User: The target is a four-helix bundle copper-binding protein: METQQETNSSLFCNTSTSIQACIECMIACKTCAAACLQEEHVHMMRECIKHCMTCVETCQLCTSLELRNSELAESAMQLCANACQLCAAECSKHDHEHCQVCAKACLACAQACLAYRS

The starting design is a 63-residue minibinder: DDPYRRFVRRAPEGIKRILRRVMREYLAFLSRLEEMLRRLGEYELAEKARAAMRFVERKLAEA

In silico complex, binder last:
Amino acid sequence: METQQETNSSLFCNTSTSIQACIECMIACKTCAAACLQEEHVHMMRECIKHCMTCVETCQLCTSLELRNSELAESAMQLCANACQLCAAECSKHDHEHCQVCAKACLACAQACLAYRS
Amino acid sequence: DDPYRRFVRRAPEGIKRILRRVMREYLAFLSRLEEMLRRLGEYELAEKARAAMRFVERKLAEA
Repeated sequence: METQQETNSSLFCNTSTSIQACIECMIACKTCAAACLQEEHVHMMRECIKHCMTCVETCQLCTSLELRNSELAESAMQLCANACQLCAAECSKHDHEHCQVCAKACLACAQACLAYRS
Repeated sequence: DDPYRRFVRRAPEGIKRILRRVMREYLAFLSRLEEMLRRLGEYELAEKARAAMRFVERKLAEA
């Protein structure tokens, strides 16, 4: 079966930049939201949790659509980039390490999503 | 200087358990997607899903 892996050295590690960024961002955001729910002052983390969960949802959508070669992948990437920028802005306000790690992953993901071309 | 490795190294065990659960759940999702793609004959896309799984597996091994 002929495949289109013309970059043969990448066959075993060929993961797109957008998928890698979305995976990292989804993991960071879902972990951050769960950690925030364990904080004693959880109400202070409400906006962070909200934005983290939105990023989880959009990152999963982007990954799914790219892996199905969907015509909607580029639109989803634009939505995901917006969600990631909002999440990074909110999470960067909090000193918790899980928030700071999440903010950095979101900024990288927004950049990767904006660079995506179908 | 990988932020993920720094975070995992310093994270409490409760946070590490959450990380592992999140990654295992995502591996299951990617596995189902890969299986569907192979049954449809979409082998290039299935391999791309497999590569995403390898990426997650590497991060899981570090947690």

Where does it sit?

Reply: Its three helices cover a largely helical site, including the target's nonpolar I23, M26, I27 and L67 and charged E24, K30 and E66. All structures and outcomes here come from computation, not experiment.

User: Does Y4V+L33E push the predicted affinity up or down?

Reply: Up, by a lot. Binder Y4 has no steady contact, whereas V4 rests against target A28 and V101. Binder position 33 trades packing on target L67 for a salt bridge with R68. Either substitution could be responsible, and both enter the parent sequence, the best design so far.

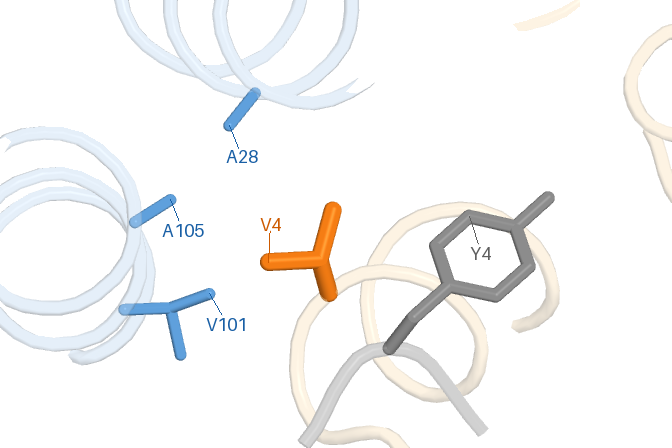
Y4V near target A28, V101 and A105, with the old side chain gray, the new one orange and target residues blue. Only one of the repeated predictions is pictured each time, with dashes for its possible hydrogen bonds; only those that persist from model to model count as bonds in the text.

User: How does F55N+V56W affect the modelled bound state?

Reply: It is strongly destabilised. Binder F55 lies across target Q20, I23 and E24, while N55 only hydrogen-bonds to Q20. W56 reaches beyond target I23 to E24 and I27, possibly crowding the interface. The parent sequence stays.

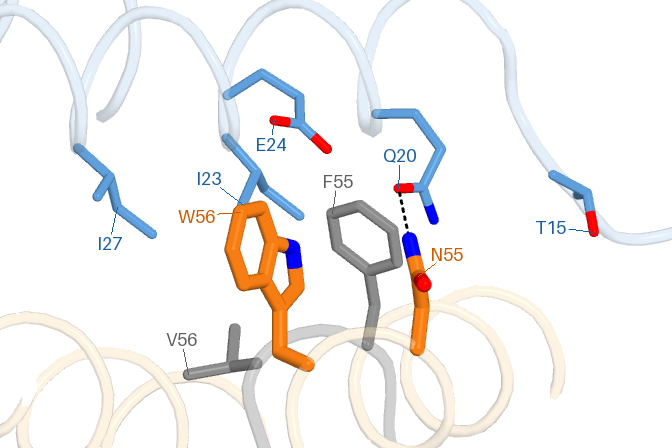
F55N+V56W near target Q20, I23, E24 and I27.

User: Is K48I predicted to be a stronger or weaker binder than the parent sequence?

Reply: A weaker one. Isoleucine touches target L67 but gives up lysine's salt bridge with E66, suggesting that charge pairing is worth more here than added nonpolar contact.

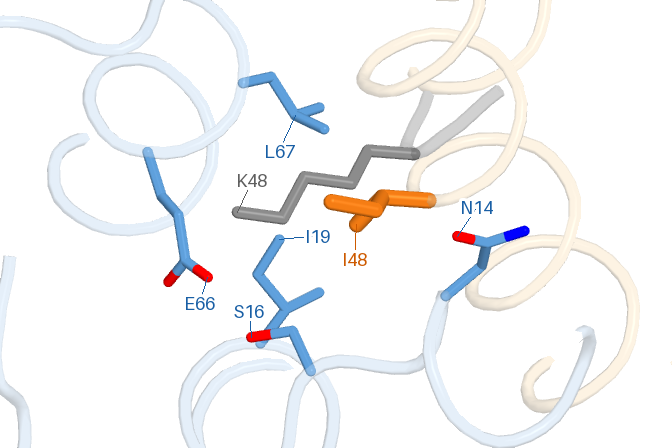
K48I near target E66 and L67.

User: In the model, does L19F+K48R tighten or loosen the complex?

Reply: It loosens it considerably. Binder position 19 shifts from target K30 and T31 to I27. R48, though still positive, replaces the salt bridge to target E66 with a hydrogen bond to its backbone. This round cannot separate the two effects.

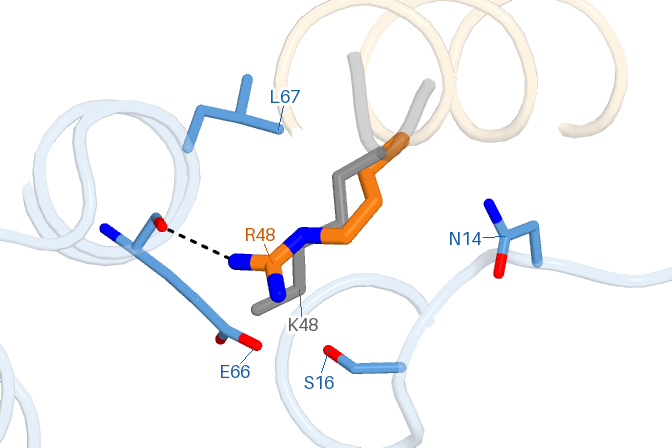
K48R near target E66 and L67.

User: Might L30F be expected to bind more poorly?

Reply: No; predicted binding is similar. Binder L30 only grazes target L67, while phenylalanine packs against I23 and L67. Losing binder A51's backbone hydrogen bond to target T15 may offset that gain, and leucine stays.

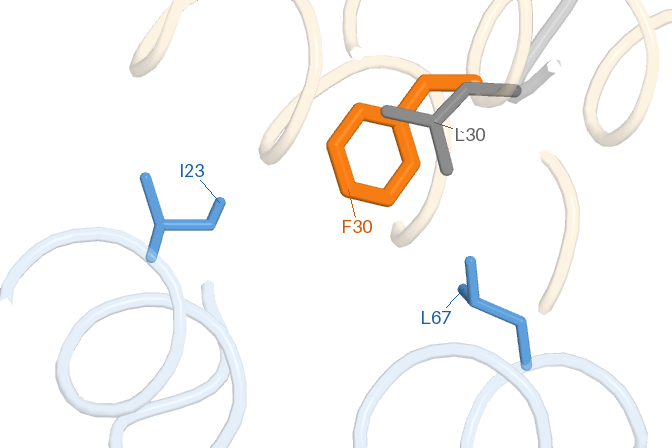
L30F near target I23 and L67.

User: True or false: M23W binds less tightly than the parent sequence in the model.

Reply: True, it is predicted to bind less tightly. Both side chains lean on target I27, so the bulky ring finds no new partner and may simply fit less well.

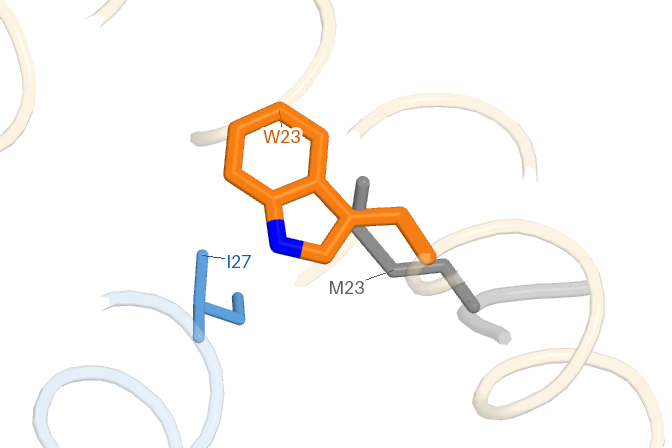
M23W beside target I27.

User: Which way does A52N move the computed affinity?

Reply: Down. Binder A52 just brushes target T15, I19 and I23. Asparagine presses a polar amide against the two isoleucines, probably shedding water without a compensating hydrogen bond.

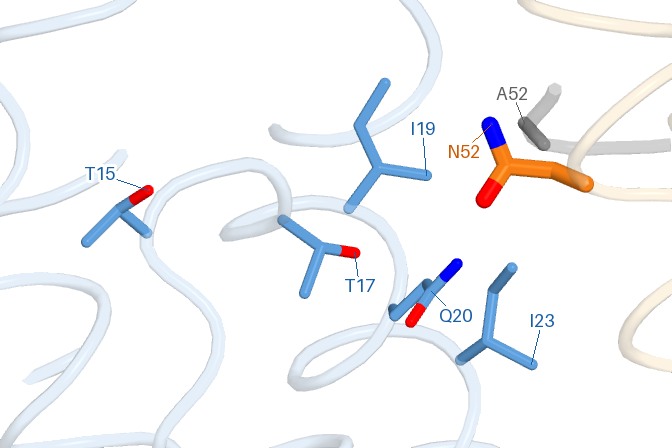
A52N near target T15, I19 and I23.

User: How would you characterise the impact of A49I on the bound state?

Reply: The modelled state is essentially unaltered. Either residue contacts target L67, and any benefit from the larger one may be cancelled as binder K48 loses its salt bridge to target E66. Alanine stays.

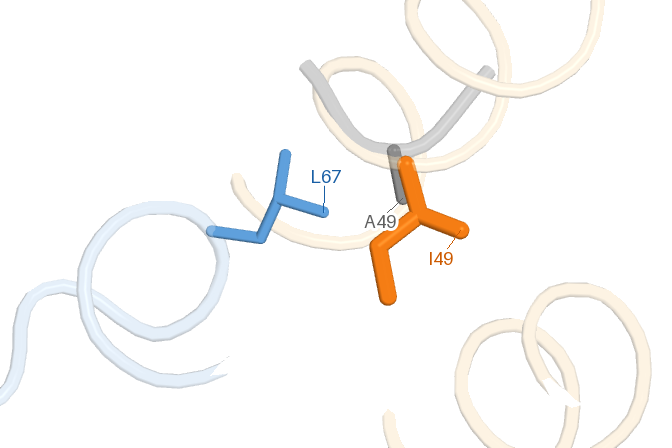
A49I beside target L67.

User: Which better describes M23L, a stronger binder or a weaker one?

Reply: A stronger one, by prediction, so it joins the parent sequence. Leucine keeps methionine's contact with target I27, while binder L19 moves from target K30 and T31 onto I27. Snugger packing around that isoleucine is a possible reason.

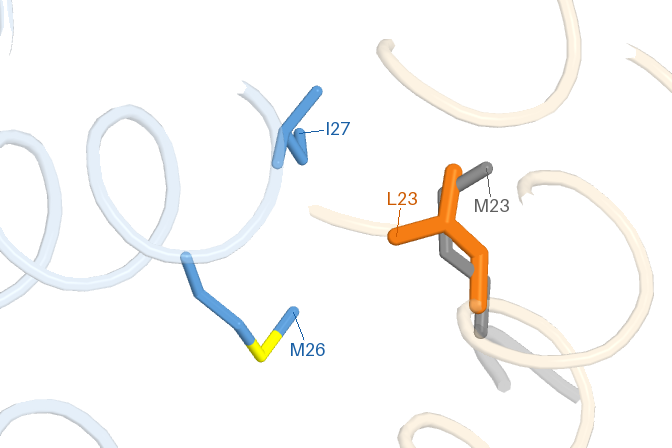
M23L near target M26 and I27.

User: Does L45I+A52S tighten or loosen the modelled complex?

Reply: It loosens it greatly. Binder position 45 keeps target N69 but swaps R68 for L67, and S52, like alanine, hardly reaches the target. Binder K48 also stops packing against target E66 and L67, which may contribute, though neither substitution can be singled out.

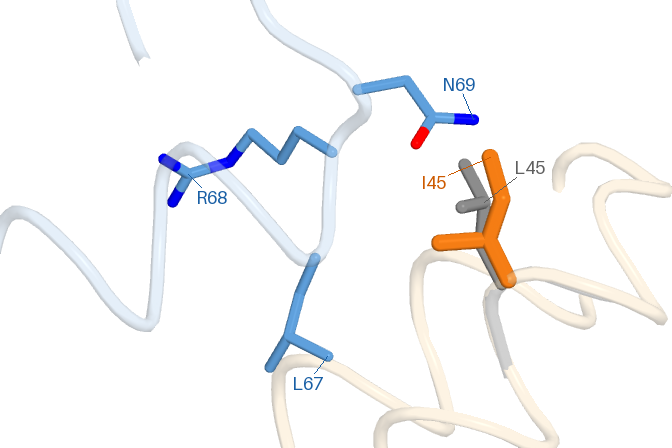
L45I near target L67, R68 and N69.

User: Would you expect poorer binding from A52L?

Reply: Yes, much poorer binding is expected. Leucine packs against target I19 and I23, which alanine only skims, but binder K48 loses its packing and A51 its hydrogen bond to target T15. In this parent sequence, the extra bulk may displace its neighbours.

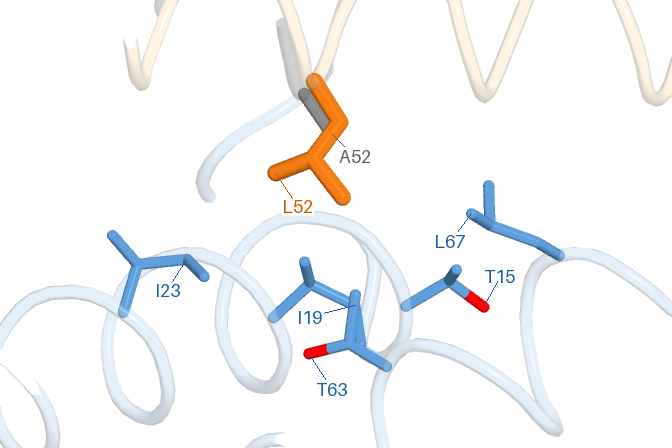
A52L near target T15, I19 and I23.

User: True or false: F7L+A52L binds less tightly than the parent sequence.

Reply: False; predicted binding is roughly equal. Binder L7 keeps phenylalanine's target partners T31, E97, H98 and V101, and L52 again meets target I19 and I23. Compared with the previous round, F7L appears to offset A52L, although the contacts do not show how. Neither is kept.

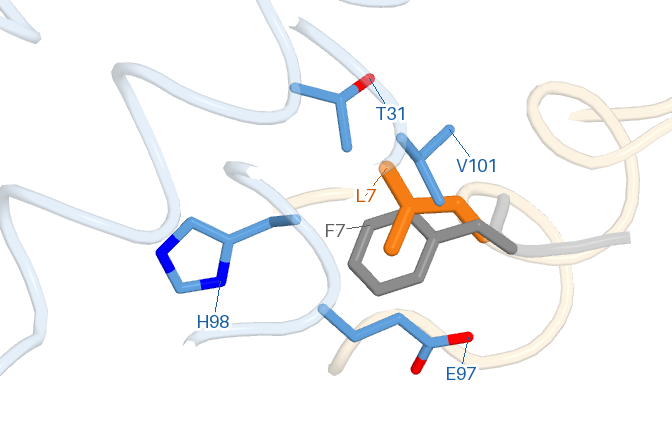
F7L near target T31, E97, H98 and V101.

User: Does D2T+L23M send the predicted affinity up or down?

Reply: Up, and both enter the parent sequence. Binder D2 puts a negative charge near target E24, whereas T2 hydrogen-bonds to that glutamate and packs against it. Binder position 23 returns to methionine, still on target I27. Since leucine fares better in the earlier comparison, relief of repulsion is the likelier cause, but D2T is not tested alone.

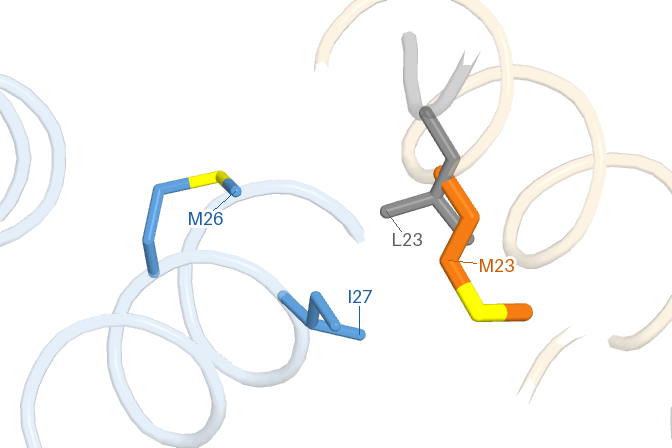
L23M near target M26 and I27.

User: What does F55E do to the bound state?

Reply: Its computed stability barely changes. Glutamate gives up the ring's packing on target Q20, I23 and E24 and only grazes T15 and I23. The contacts do not explain this tolerance. Phenylalanine stays.

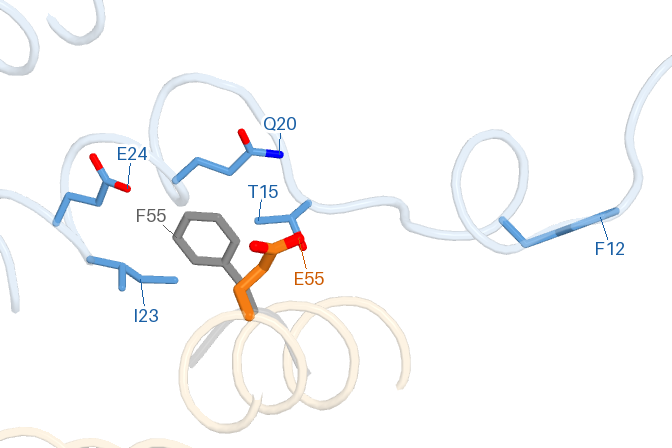
F55E near target T15, Q20, I23 and E24.

User: Is F7I+F55H a stronger or weaker binder than the parent sequence?

Reply: A far weaker one, in the model. Binder I7 holds target V101 but loses E97 and H98. H55 hydrogen-bonds to target E24 but leaves Q20 and I23, and binder T2 loses its own bond to E24. The tolerance of F55E casts suspicion on F7I, without clearing histidine.

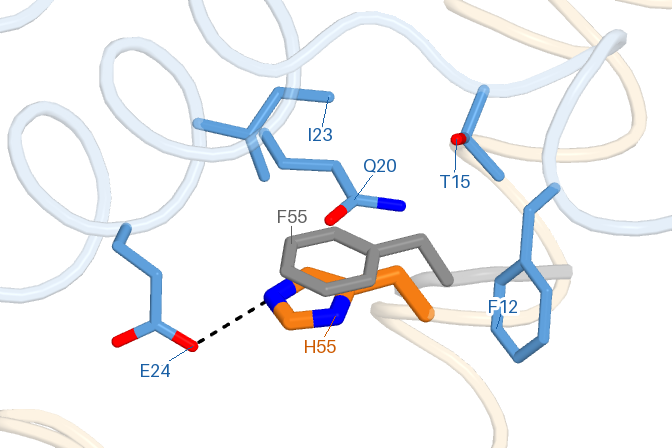
F55H near target Q20, I23 and E24.

User: In the model, does Y26I tighten or loosen the complex?

Reply: It tightens it, and joins the parent sequence. Tyrosine contacts target I23, M26 and Q60; isoleucine settles on M26 and I27, while binder F29 gains target Q60 and T63. A compact aliphatic residue may suit this nonpolar patch and let the neighbouring ring approach.

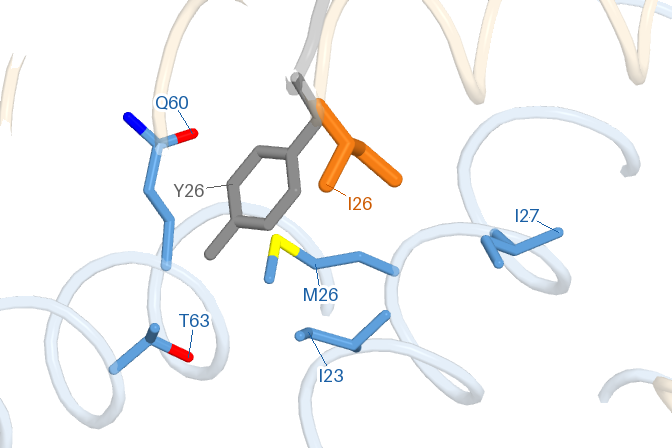
Y26I near target I23, M26, I27, Q60 and T63.

User: Might P3E bind the target more poorly?

Reply: No; similar binding is expected. Like proline, glutamate rests against target K104, with no salt bridge appearing despite the opposite charges. Proline stays.

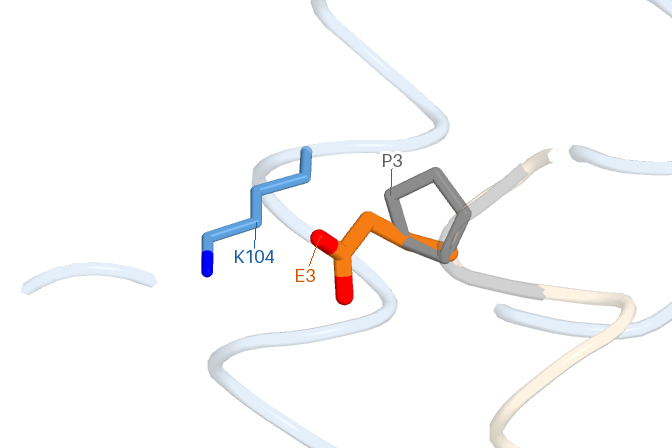
P3E beside target K104.

User: True or false: L30Y binds less tightly than the parent sequence.

Reply: False; computed binding is about equal. Tyrosine turns leucine's glancing contacts into packing on target I23, M26, T63 and L67, and hydrogen-bonds to T63. Losses elsewhere, including binder K48's salt bridge to target E66, may cancel the gain. Leucine stays.

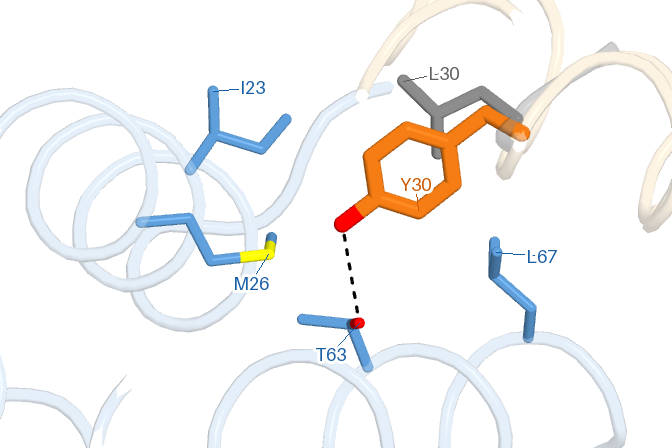
L30Y near target I23, M26, T63 and L67.

User: Which design comes out best, and what does this target want?

Reply: The best carries D2T+Y4V+Y26I+L33E and is predicted to bind far better than the start: DTPVRRFVRRAPEGIKRILRRVMREILAFLSREEEMLRRLGEYELAEKARAAMRFVERKLAEA

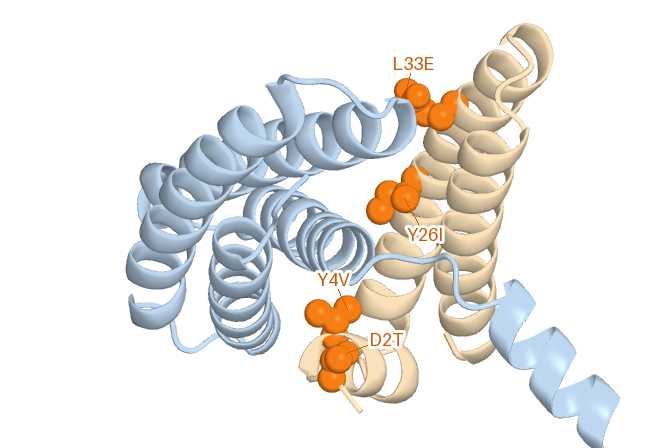
The final complex, with the target pale blue, the binder pale orange and side chains that differ from the start as orange spheres.

The predictions favor a nonpolar centre of moderately sized side chains: binder V22, methionine or leucine at 23, I26 and V56 over target I23, M26 and I27. Binder V4 adjoins that patch, F7 covers target E97, H98 and V101, and F29 meets target Q60 and T63.

Around this centre they favor complementary polar residues. Binder E25, E33, K48 and K59 pair with target K30, R68, E66 and E24 respectively, and neutral T2 replaces an acid beside target E24.

They disfavor tryptophan at binder position 23, isoleucine at 48, and asparagine or leucine alone at 52, where alanine is the safest choice. Binder positions 3, 30, 49 and 55 tolerate the single substitutions tried, but added packing brings no predicted gain when it costs K48's salt bridge or A51's backbone hydrogen bond.